# Tuning a helical minibinder against a Hyphomonas GDSL lipase

The surface this binder covers is a patch of loops and adjoining helices on a GDSL family lipase from Hyphomonas, where leucine, methionine and isoleucine side chains lie among glycines and small polar residues. The binder has 63 residues, with three helices and a short C-terminal tail.

Target, possibly a single domain of the protein: MVFLGDSLTAGFGLAAEEALPEQVANVLKAEGIEARVVNAGVSGDTTANGLARFDWSVTAANADMVVIALGANDYLMGITPELAKQNLSAIIQKAKDNNIDCILVDLQPRSAMEEGGRDAAFASIYPDLAAQFGLIYYPSLMNGVENQPDLLQSDGLHPTSQGVRVMAENLAHFLEPVIERYE

Starting binder: SKTEEEKEVEEKVEEYREAWENGDEEKKEEVFYEVDEELNDDQIEEFYNRAKEVAEEIRGPLF

Predicted starting complex, target first:
Amino acid sequence: MVFLGDSLTAGFGLAAEEALPEQVANVLKAEGIEARVVNAGVSGDTTANGLARFDWSVTAANADMVVIALGANDYLMGITPELAKQNLSAIIQKAKDNNIDCILVDLQPRSAMEEGGRDAAFASIYPDLAAQFGLIYYPSLMNGVENQPDLLQSDGLHPTSQGVRVMAENLAHFLEPVIERYE
Amino acid sequence: SKTEEEKEVEEKVEEYREAWENGDEEKKEEVFYEVDEELNDDQIEEFYNRAKEVAEEIRGPLF
Repeated sequence: MVFLGDSLTAGFGLAAEEALPEQVANVLKAEGIEARVVNAGVSGDTTANGLARFDWSVTAANADMVVIALGANDYLMGITPELAKQNLSAIIQKAKDNNIDCILVDLQPRSAMEEGGRDAAFASIYPDLAAQFGLIYYPSLMNGVENQPDLLQSDGLHPTSQGVRVMAENLAHFLEPVIERYE
Repeated sequence: SKTEEEKEVEEKVEEYREAWENGDEEKKEEVFYEVDEELNDDQIEEFYNRAKEVAEEIRGPLF
């Protein structure tokens, strides 16, 4: 299982073992599920960056599943929803062409801060692609951490190690039935 | 001395920086379309790496 993502995947400001993919594996192991994880997070990455490195980061790792957690930086950098969606579509198609199953991770609750326009178009990308490609869809990566100062670093943006553990617990429990179906 | 390909990337990076500095949201988006249409894959990668630096310098940390 390869995690293709940004700083939320890479573990910005944290020890390598404290990063999200590693903590997901720890939670799964505590439940008796052995899953090989590969942390392919790069701080600052957009959907275009993820597309450009897909072959090196995902295919070369012999992944049977890819967890796609990109697009937050596209939003922050002023990249259009249409271009971000196009890049995510290309990533998903590359996974399909290589017989790699996709899990699409959404960065909600963006919709709680925005109504209409660019923000609404960004919010719609993830459910639209999940429906179009029939993807496994995780609706809110930062659920339980967003707006929790005790779970965020001093920048108010990146989770602490404790914040990552909250995220990892939620994501691992979502992944349990998904992983068990592949056995 | 810079190659023509490197100069093209630098021009797009400067357009992006100016759009940020001027608060021109339409121009920010336009630069990304231009980059996608006009540059090759290696140039696009370099542009995105440089654009991240511009965005972080002006708005603060990214993910």

All structures and effects here come from a structural model, so they are plausible predictions that no experiment has checked. Each variant is compared with the parent, the best design at that point. Substitutions are always in the binder, and the residues they contact are the target's.

## The helices facing the target's M77–T80 stretch

The first variant is F32L, in helix 2, where the phenylalanine lies against the target's G78 and I79. It is predicted to bind worse. Leucine reaches the same residues, but binder Y33 loses its hydrogen bond to target T80 and binder Y48 loses contact with target T46. A flat ring may fit over the glycine better and steady its neighbours.

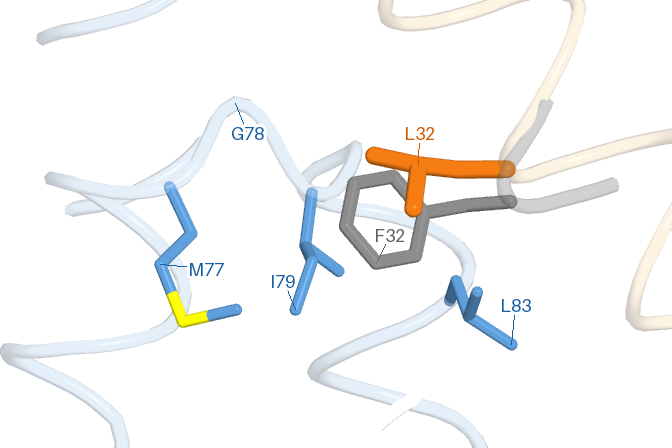
F32L beside target M77, G78, I79 and L83, with the old side chain in gray, the new one in orange and target residues in blue. Throughout, dashed lines are the polar contacts of just the one model drawn; some don't hold up in repeat predictions, and the text doesn't count them.

K28Y/R59H changes a lysine that grazes target G78 and an arginine resting on target L76. The pair underperforms in silico. The model cannot place this variant with confidence. Rings may suit these sites less than long, flexible chains do, but either substitution could be responsible.

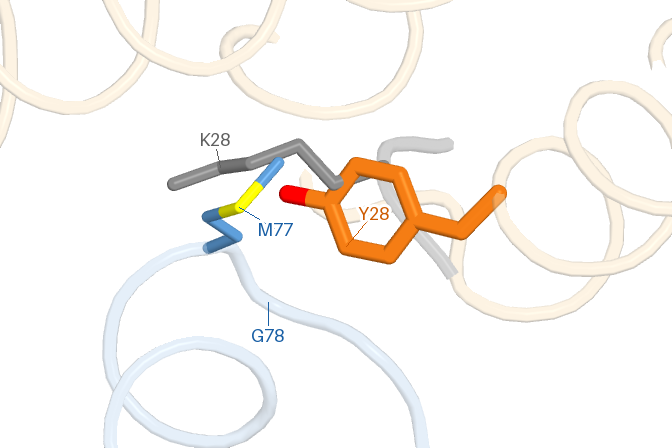
K28Y with target M77 and G78.

In helix 3, Y48V replaces a tyrosine that spans the target's T46, A48 and I79. This is expected to hurt. Valine only brushes T46, N49 and M77, and the bond from binder Y33 to target T80 disappears. The short side chain probably cannot bridge the gap that the ring fills.

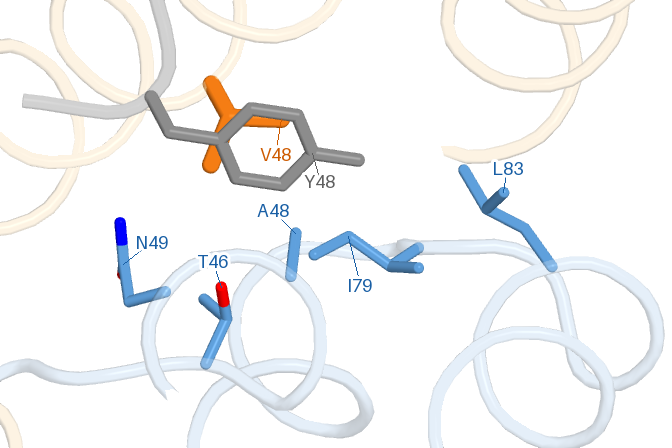
Y48V with target T46, A48, N49, I79 and L83.

Y16F/F32L/Y33R alters binder Y16, which hydrogen-bonds to the backbone of target M77, along with the F32 ring over G78 and I79, and Y33, which packs against and bonds to T80. The variant is predicted to bind more weakly. No reliable pose emerges, and since F32L is unfavorable alone, the other substitutions are hard to judge.

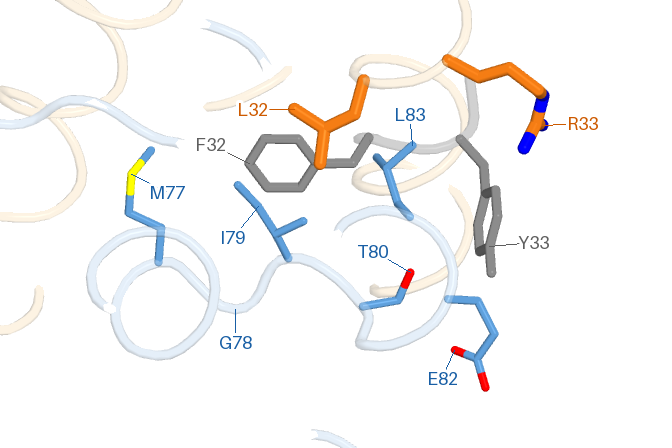
F32L and Y33R along the target's M77–T80 stretch, with E82 and L83.

Y16N/R59K/L62E changes the bond donor to target M77, the arginine on L76, and a tail leucine that covers L76 and M77 while its backbone bonds to H158. The predicted binding is far worse. Without a trustworthy pose the cause is uncertain, though a carboxylate is a poor chemical match for leucine and methionine.

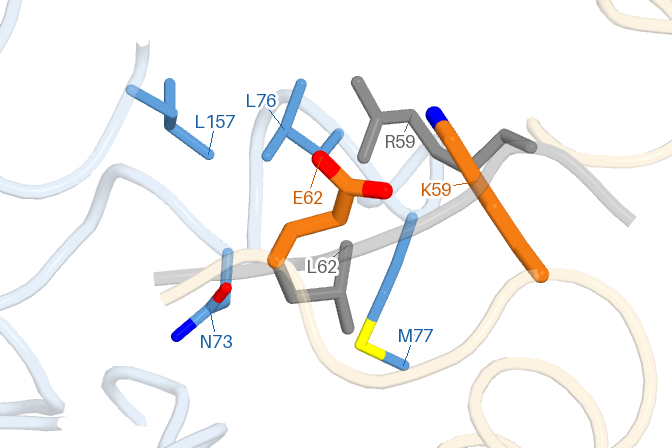
L62E and R59K near target N73, L76, M77 and L157.

F32Y/Y48M changes both binder rings that meet target I79, one also covering G78 and the other T46 and A48. It is predicted to be very harmful. The model settles on no convincing arrangement. Adding a hydroxyl to one ring while removing the other may disrupt their joint fit around the isoleucine.

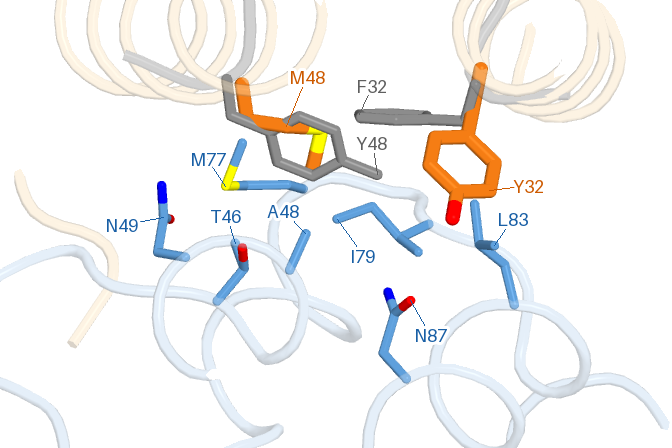
F32Y and Y48M laid onto the parent's pose, near target T46, A48, M77, I79 and L83.

Y16N/F32L swaps the tyrosine bonded to target M77 and the phenylalanine over G78 and I79. This variant underperforms badly in silico, with no dependable pose. The drop exceeds that of F32L alone, which implicates Y16N, at least in this combination. Asparagine can donate a hydrogen bond, but probably lacks the reach.

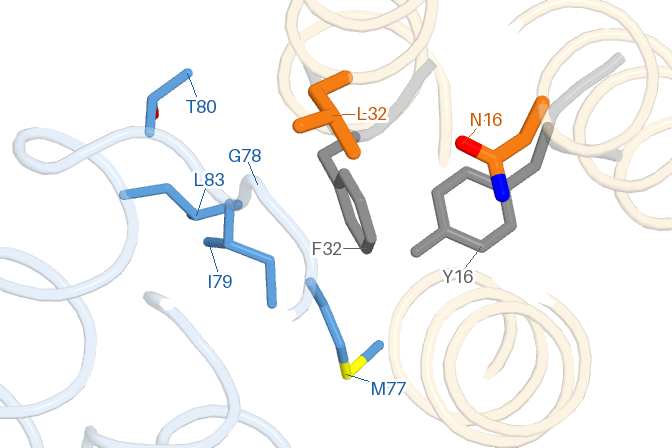
F32L and Y16N near target M77, G78, I79, T80 and L83.

## The tail pocket and the neighbouring helices

Y33L/F63Y changes the tyrosine bonded to target T80 and the binder's last residue. F63 sits in a pocket of target L8, A72, L76, M142 and L157, with backbone hydrogen bonds to G44 and N73. The variant is predicted to bind better and becomes the parent.

L33 still packs against T80, so the hydrogen bond there is dispensable in this setting, as is the contact of binder W20 with target M77, which also goes. Y63 keeps the pocket contacts, reaches P109 and adds backbone bonding to S7. A better-seated tail is a plausible explanation, although the two substitutions share the credit.

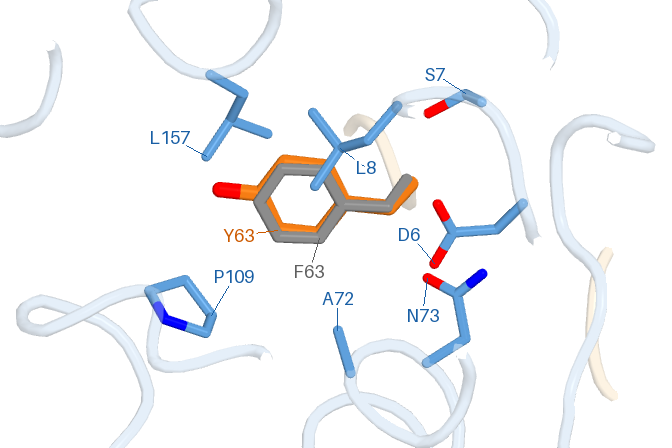
F63Y among target D6, S7, L8, A72, N73, P109 and L157.

I58F changes a helix 3 residue with no lasting contact with the target. It outperforms the parent in silico and is carried forward. The phenylalanine makes no steady contact either, so the interface does not explain the gain. It might brace the helix leading into the tail.

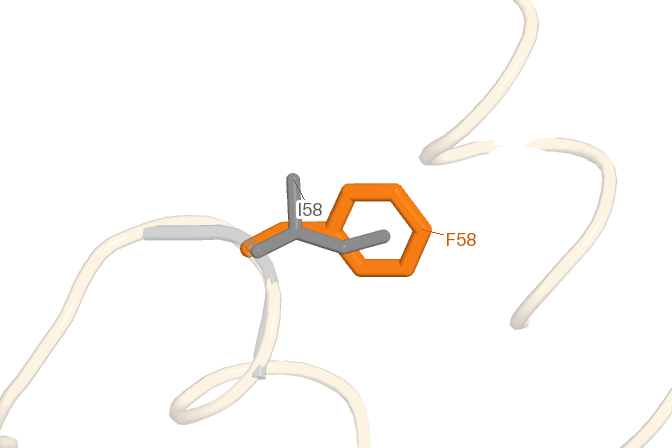
I58F, with no target residue close enough to draw.

K28M/F32Y changes a lysine now packed against target G78 and a phenylalanine now covering M77, G78 and I79. The pair is expected to hurt. M28 keeps G78, while Y32 keeps G78 and I79 but leaves M77, which binder W20 touches again. The hydroxyl may shift the ring, consistent with the earlier F32Y variant, though neither tests it alone.

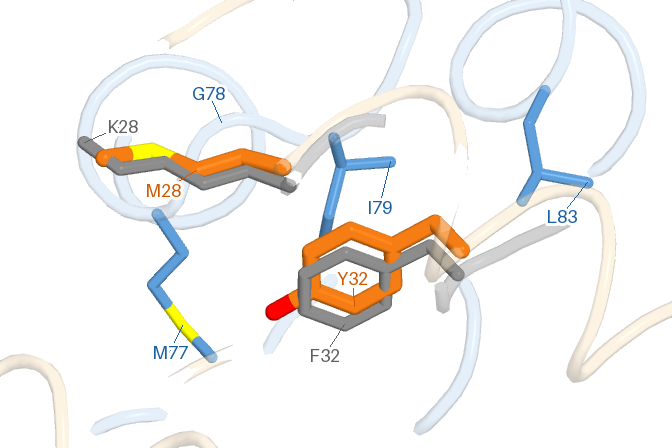
F32Y and K28M with target M77, G78, I79 and L83.

E29D/R59Y/Y63F changes a glutamate on target T80, the arginine on L76, and the pocket tyrosine, which now touches D6, L8, A72, L76 and L157 and has backbone bonds to S7, G44 and N73. The variant is predicted to bind much more weakly. D29 keeps T80 and forms a salt bridge with target R118, and Y59 stays on L76. F63 fills the pocket but lacks the bonds to S7. That loss may matter, but the other substitutions could contribute too.

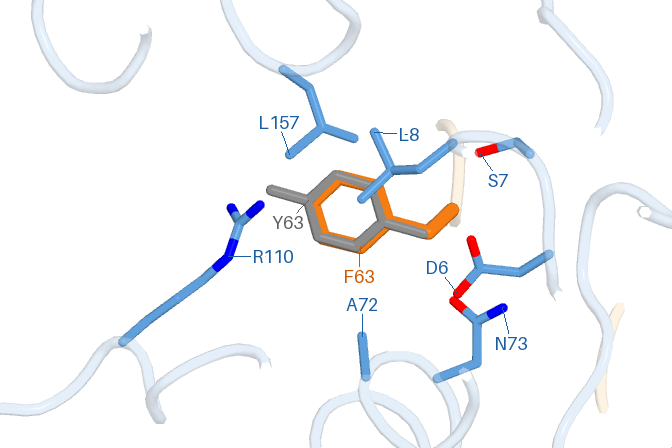
Y63F among target D6, S7, L8, A72, N73, R110 and L157.

E45L replaces a helix 3 glutamate that has no steady partner on the target. It is predicted to be harmless but no real help, and the parent stays. Leucine picks up target A52 while binder K28 slips off target G78, so the small changes may cancel.

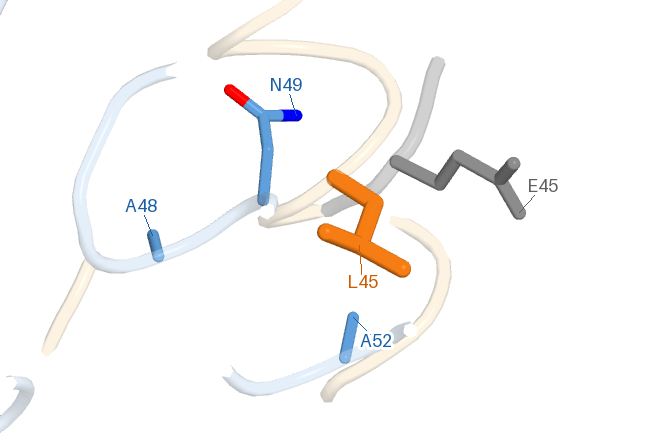
E45L facing target A48, N49 and A52.

Y16F/L62M removes the hydroxyl that bonds to the backbone of target M77 and replaces the tail leucine on L76 and M77. The variant is expected to hurt a great deal. F16 only skims M77, whereas M62 keeps the leucine's contacts and adds N73. Binder W20 regains target M77, and binder K28 loses target G78. The missing hydrogen bond is the likelier culprit, since every variant replacing Y16 fares poorly, but none changes it alone.

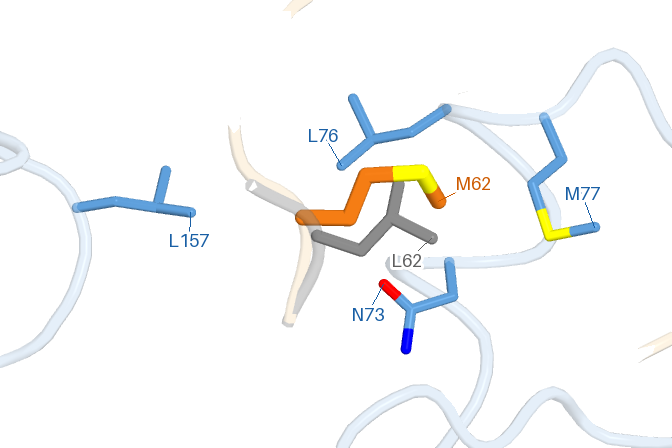
L62M with target N73, L76, M77 and L157.

Y63S removes the ring that sits among target D6, L8, A72, L76 and L157. It is predicted to bind worse. Serine retains the backbone bonds to S7, G44 and N73, and binder L62 gains contact with target G44, but the side-chain packing in the pocket is gone. Backbone bonding alone apparently cannot make up for an empty pocket.

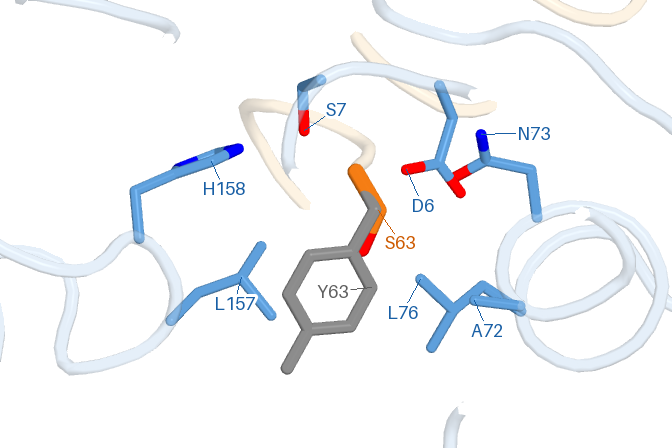
Y63S with target D6, S7, A72, N73, L76, L157 and H158.

## The outer surface and the interface rim

E6A/D41L/E45L replaces three acidic binder residues, none in steady contact with the target. The combination is predicted to be helpful and becomes the parent. Only L45 touches the target, again at A52. Because E45L alone makes little difference, the gain seems to need one or both of the others. The contacts do not say why, though better helix stability or less repulsion between two acidic proteins could contribute.

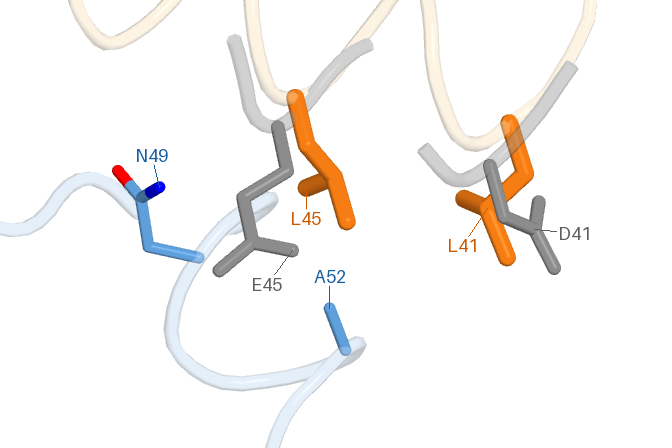
E45L and D41L near target N49 and A52.

F32I/P61I/Y63R replaces the ring over target M77, G78 and I79, a proline lightly touching D155, L157 and H158, and the pocket tyrosine. Binding is predicted to be far weaker. No pose is convincing enough to assign blame, but the variant gives up both rings and puts a charge where a largely hydrophobic pocket would have to receive it.

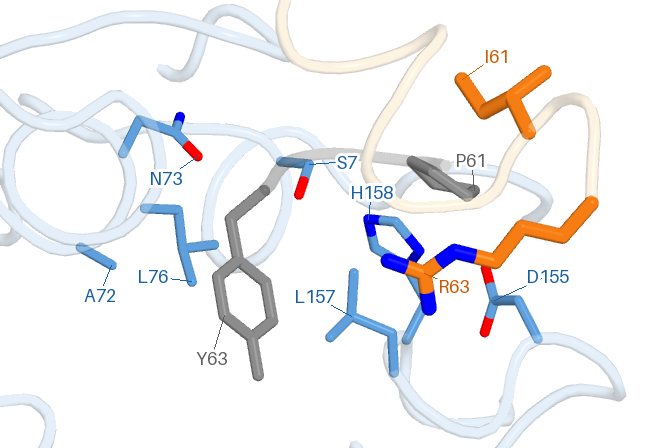
Y63R and P61I laid onto the parent's pose, near target S7, N73, L76, D155, L157 and H158.

T3Y/E11A changes two helix 1 residues that make no regular contact with the target. It performs about as well as the parent in silico and is not kept. The new side chains also stay clear of the target, which likely explains the tolerance.

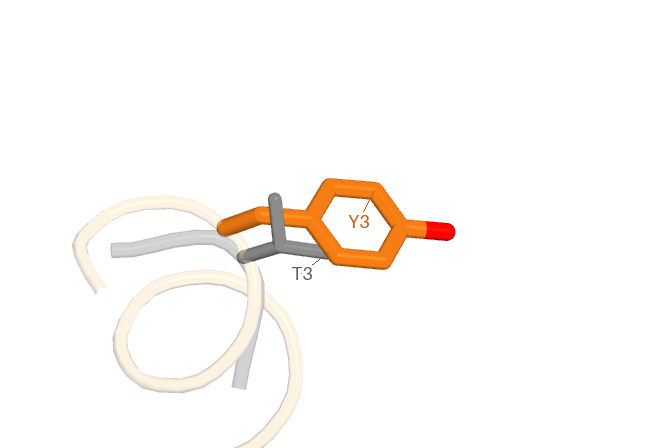
T3Y, with no target residue within drawing range.

D36V/P61M changes an aspartate against target L83 and the proline beside D155, L157 and H158. The pair is predicted to be harmful. V36 keeps L83, binder L33 now touches it too, and M61 packs against target F12 and H158. The added contacts do not account for the decline. Perhaps proline helps shape the tail, or valine weakens helix 2.

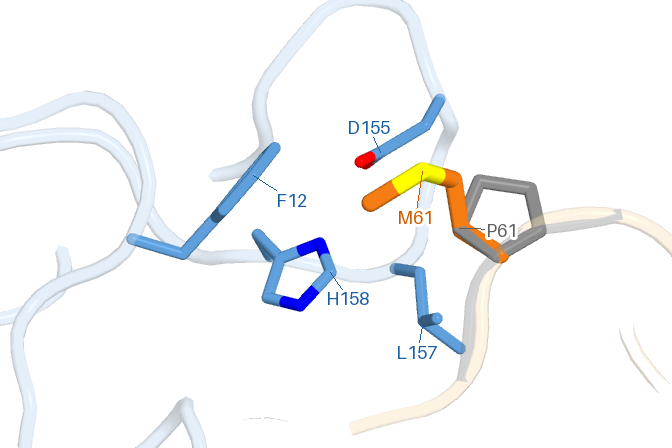
P61M with target F12, D155, L157 and H158.

## What the target wants from a binder

The best design carries E6A/Y33L/D41L/E45L/I58F/F63Y. It is predicted to bind far better than the starting binder, with a confidently modelled interface.

Final binder: SKTEEAKEVEEKVEEYREAWENGDEEKKEEVFLEVDEELNLDQILEFYNRAKEVAEEFRGPLY

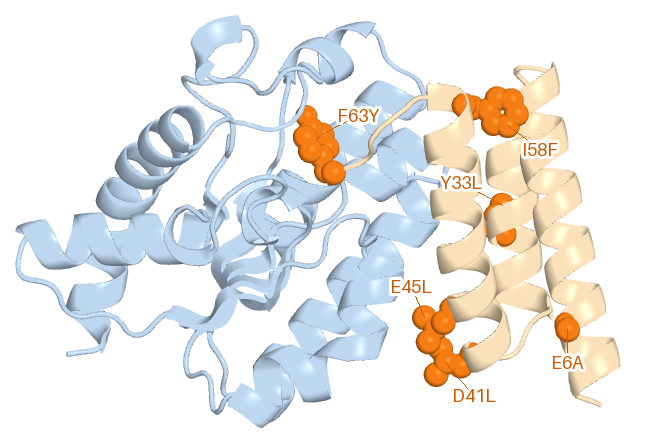
The final complex, with the target in pale blue, the binder in pale orange and side chains that differ from the start as orange spheres.

The predictions favor an aromatic residue at binder position 63, tyrosine in the best design, filling the pocket of target L8, A72, L76 and L157 while its backbone bonds to S7, G44 and N73. Just before it, binder L62 and R59 cover target L76, and P61 may shape the tail, though these three are only ever changed in combinations.

Along the target's M77–T80 stretch, they favor binder Y16 for its hydroxyl bond to the M77 backbone, F32 lying flat over G78 and I79, and Y48 bridging I79 to T46 and A48. Leucine suffices at binder position 33, beside E29 and its modelled salt bridge to target R118. Changes without steady target contacts, such as I58F, can also help.

The predictions argue against shrinking the rings at binder positions 32, 48 and 63 and, less directly, against losing the Y16 hydroxyl or adding charge at 62 and 63. Extra hydrophobic contact at the rim does not by itself ensure tighter predicted binding.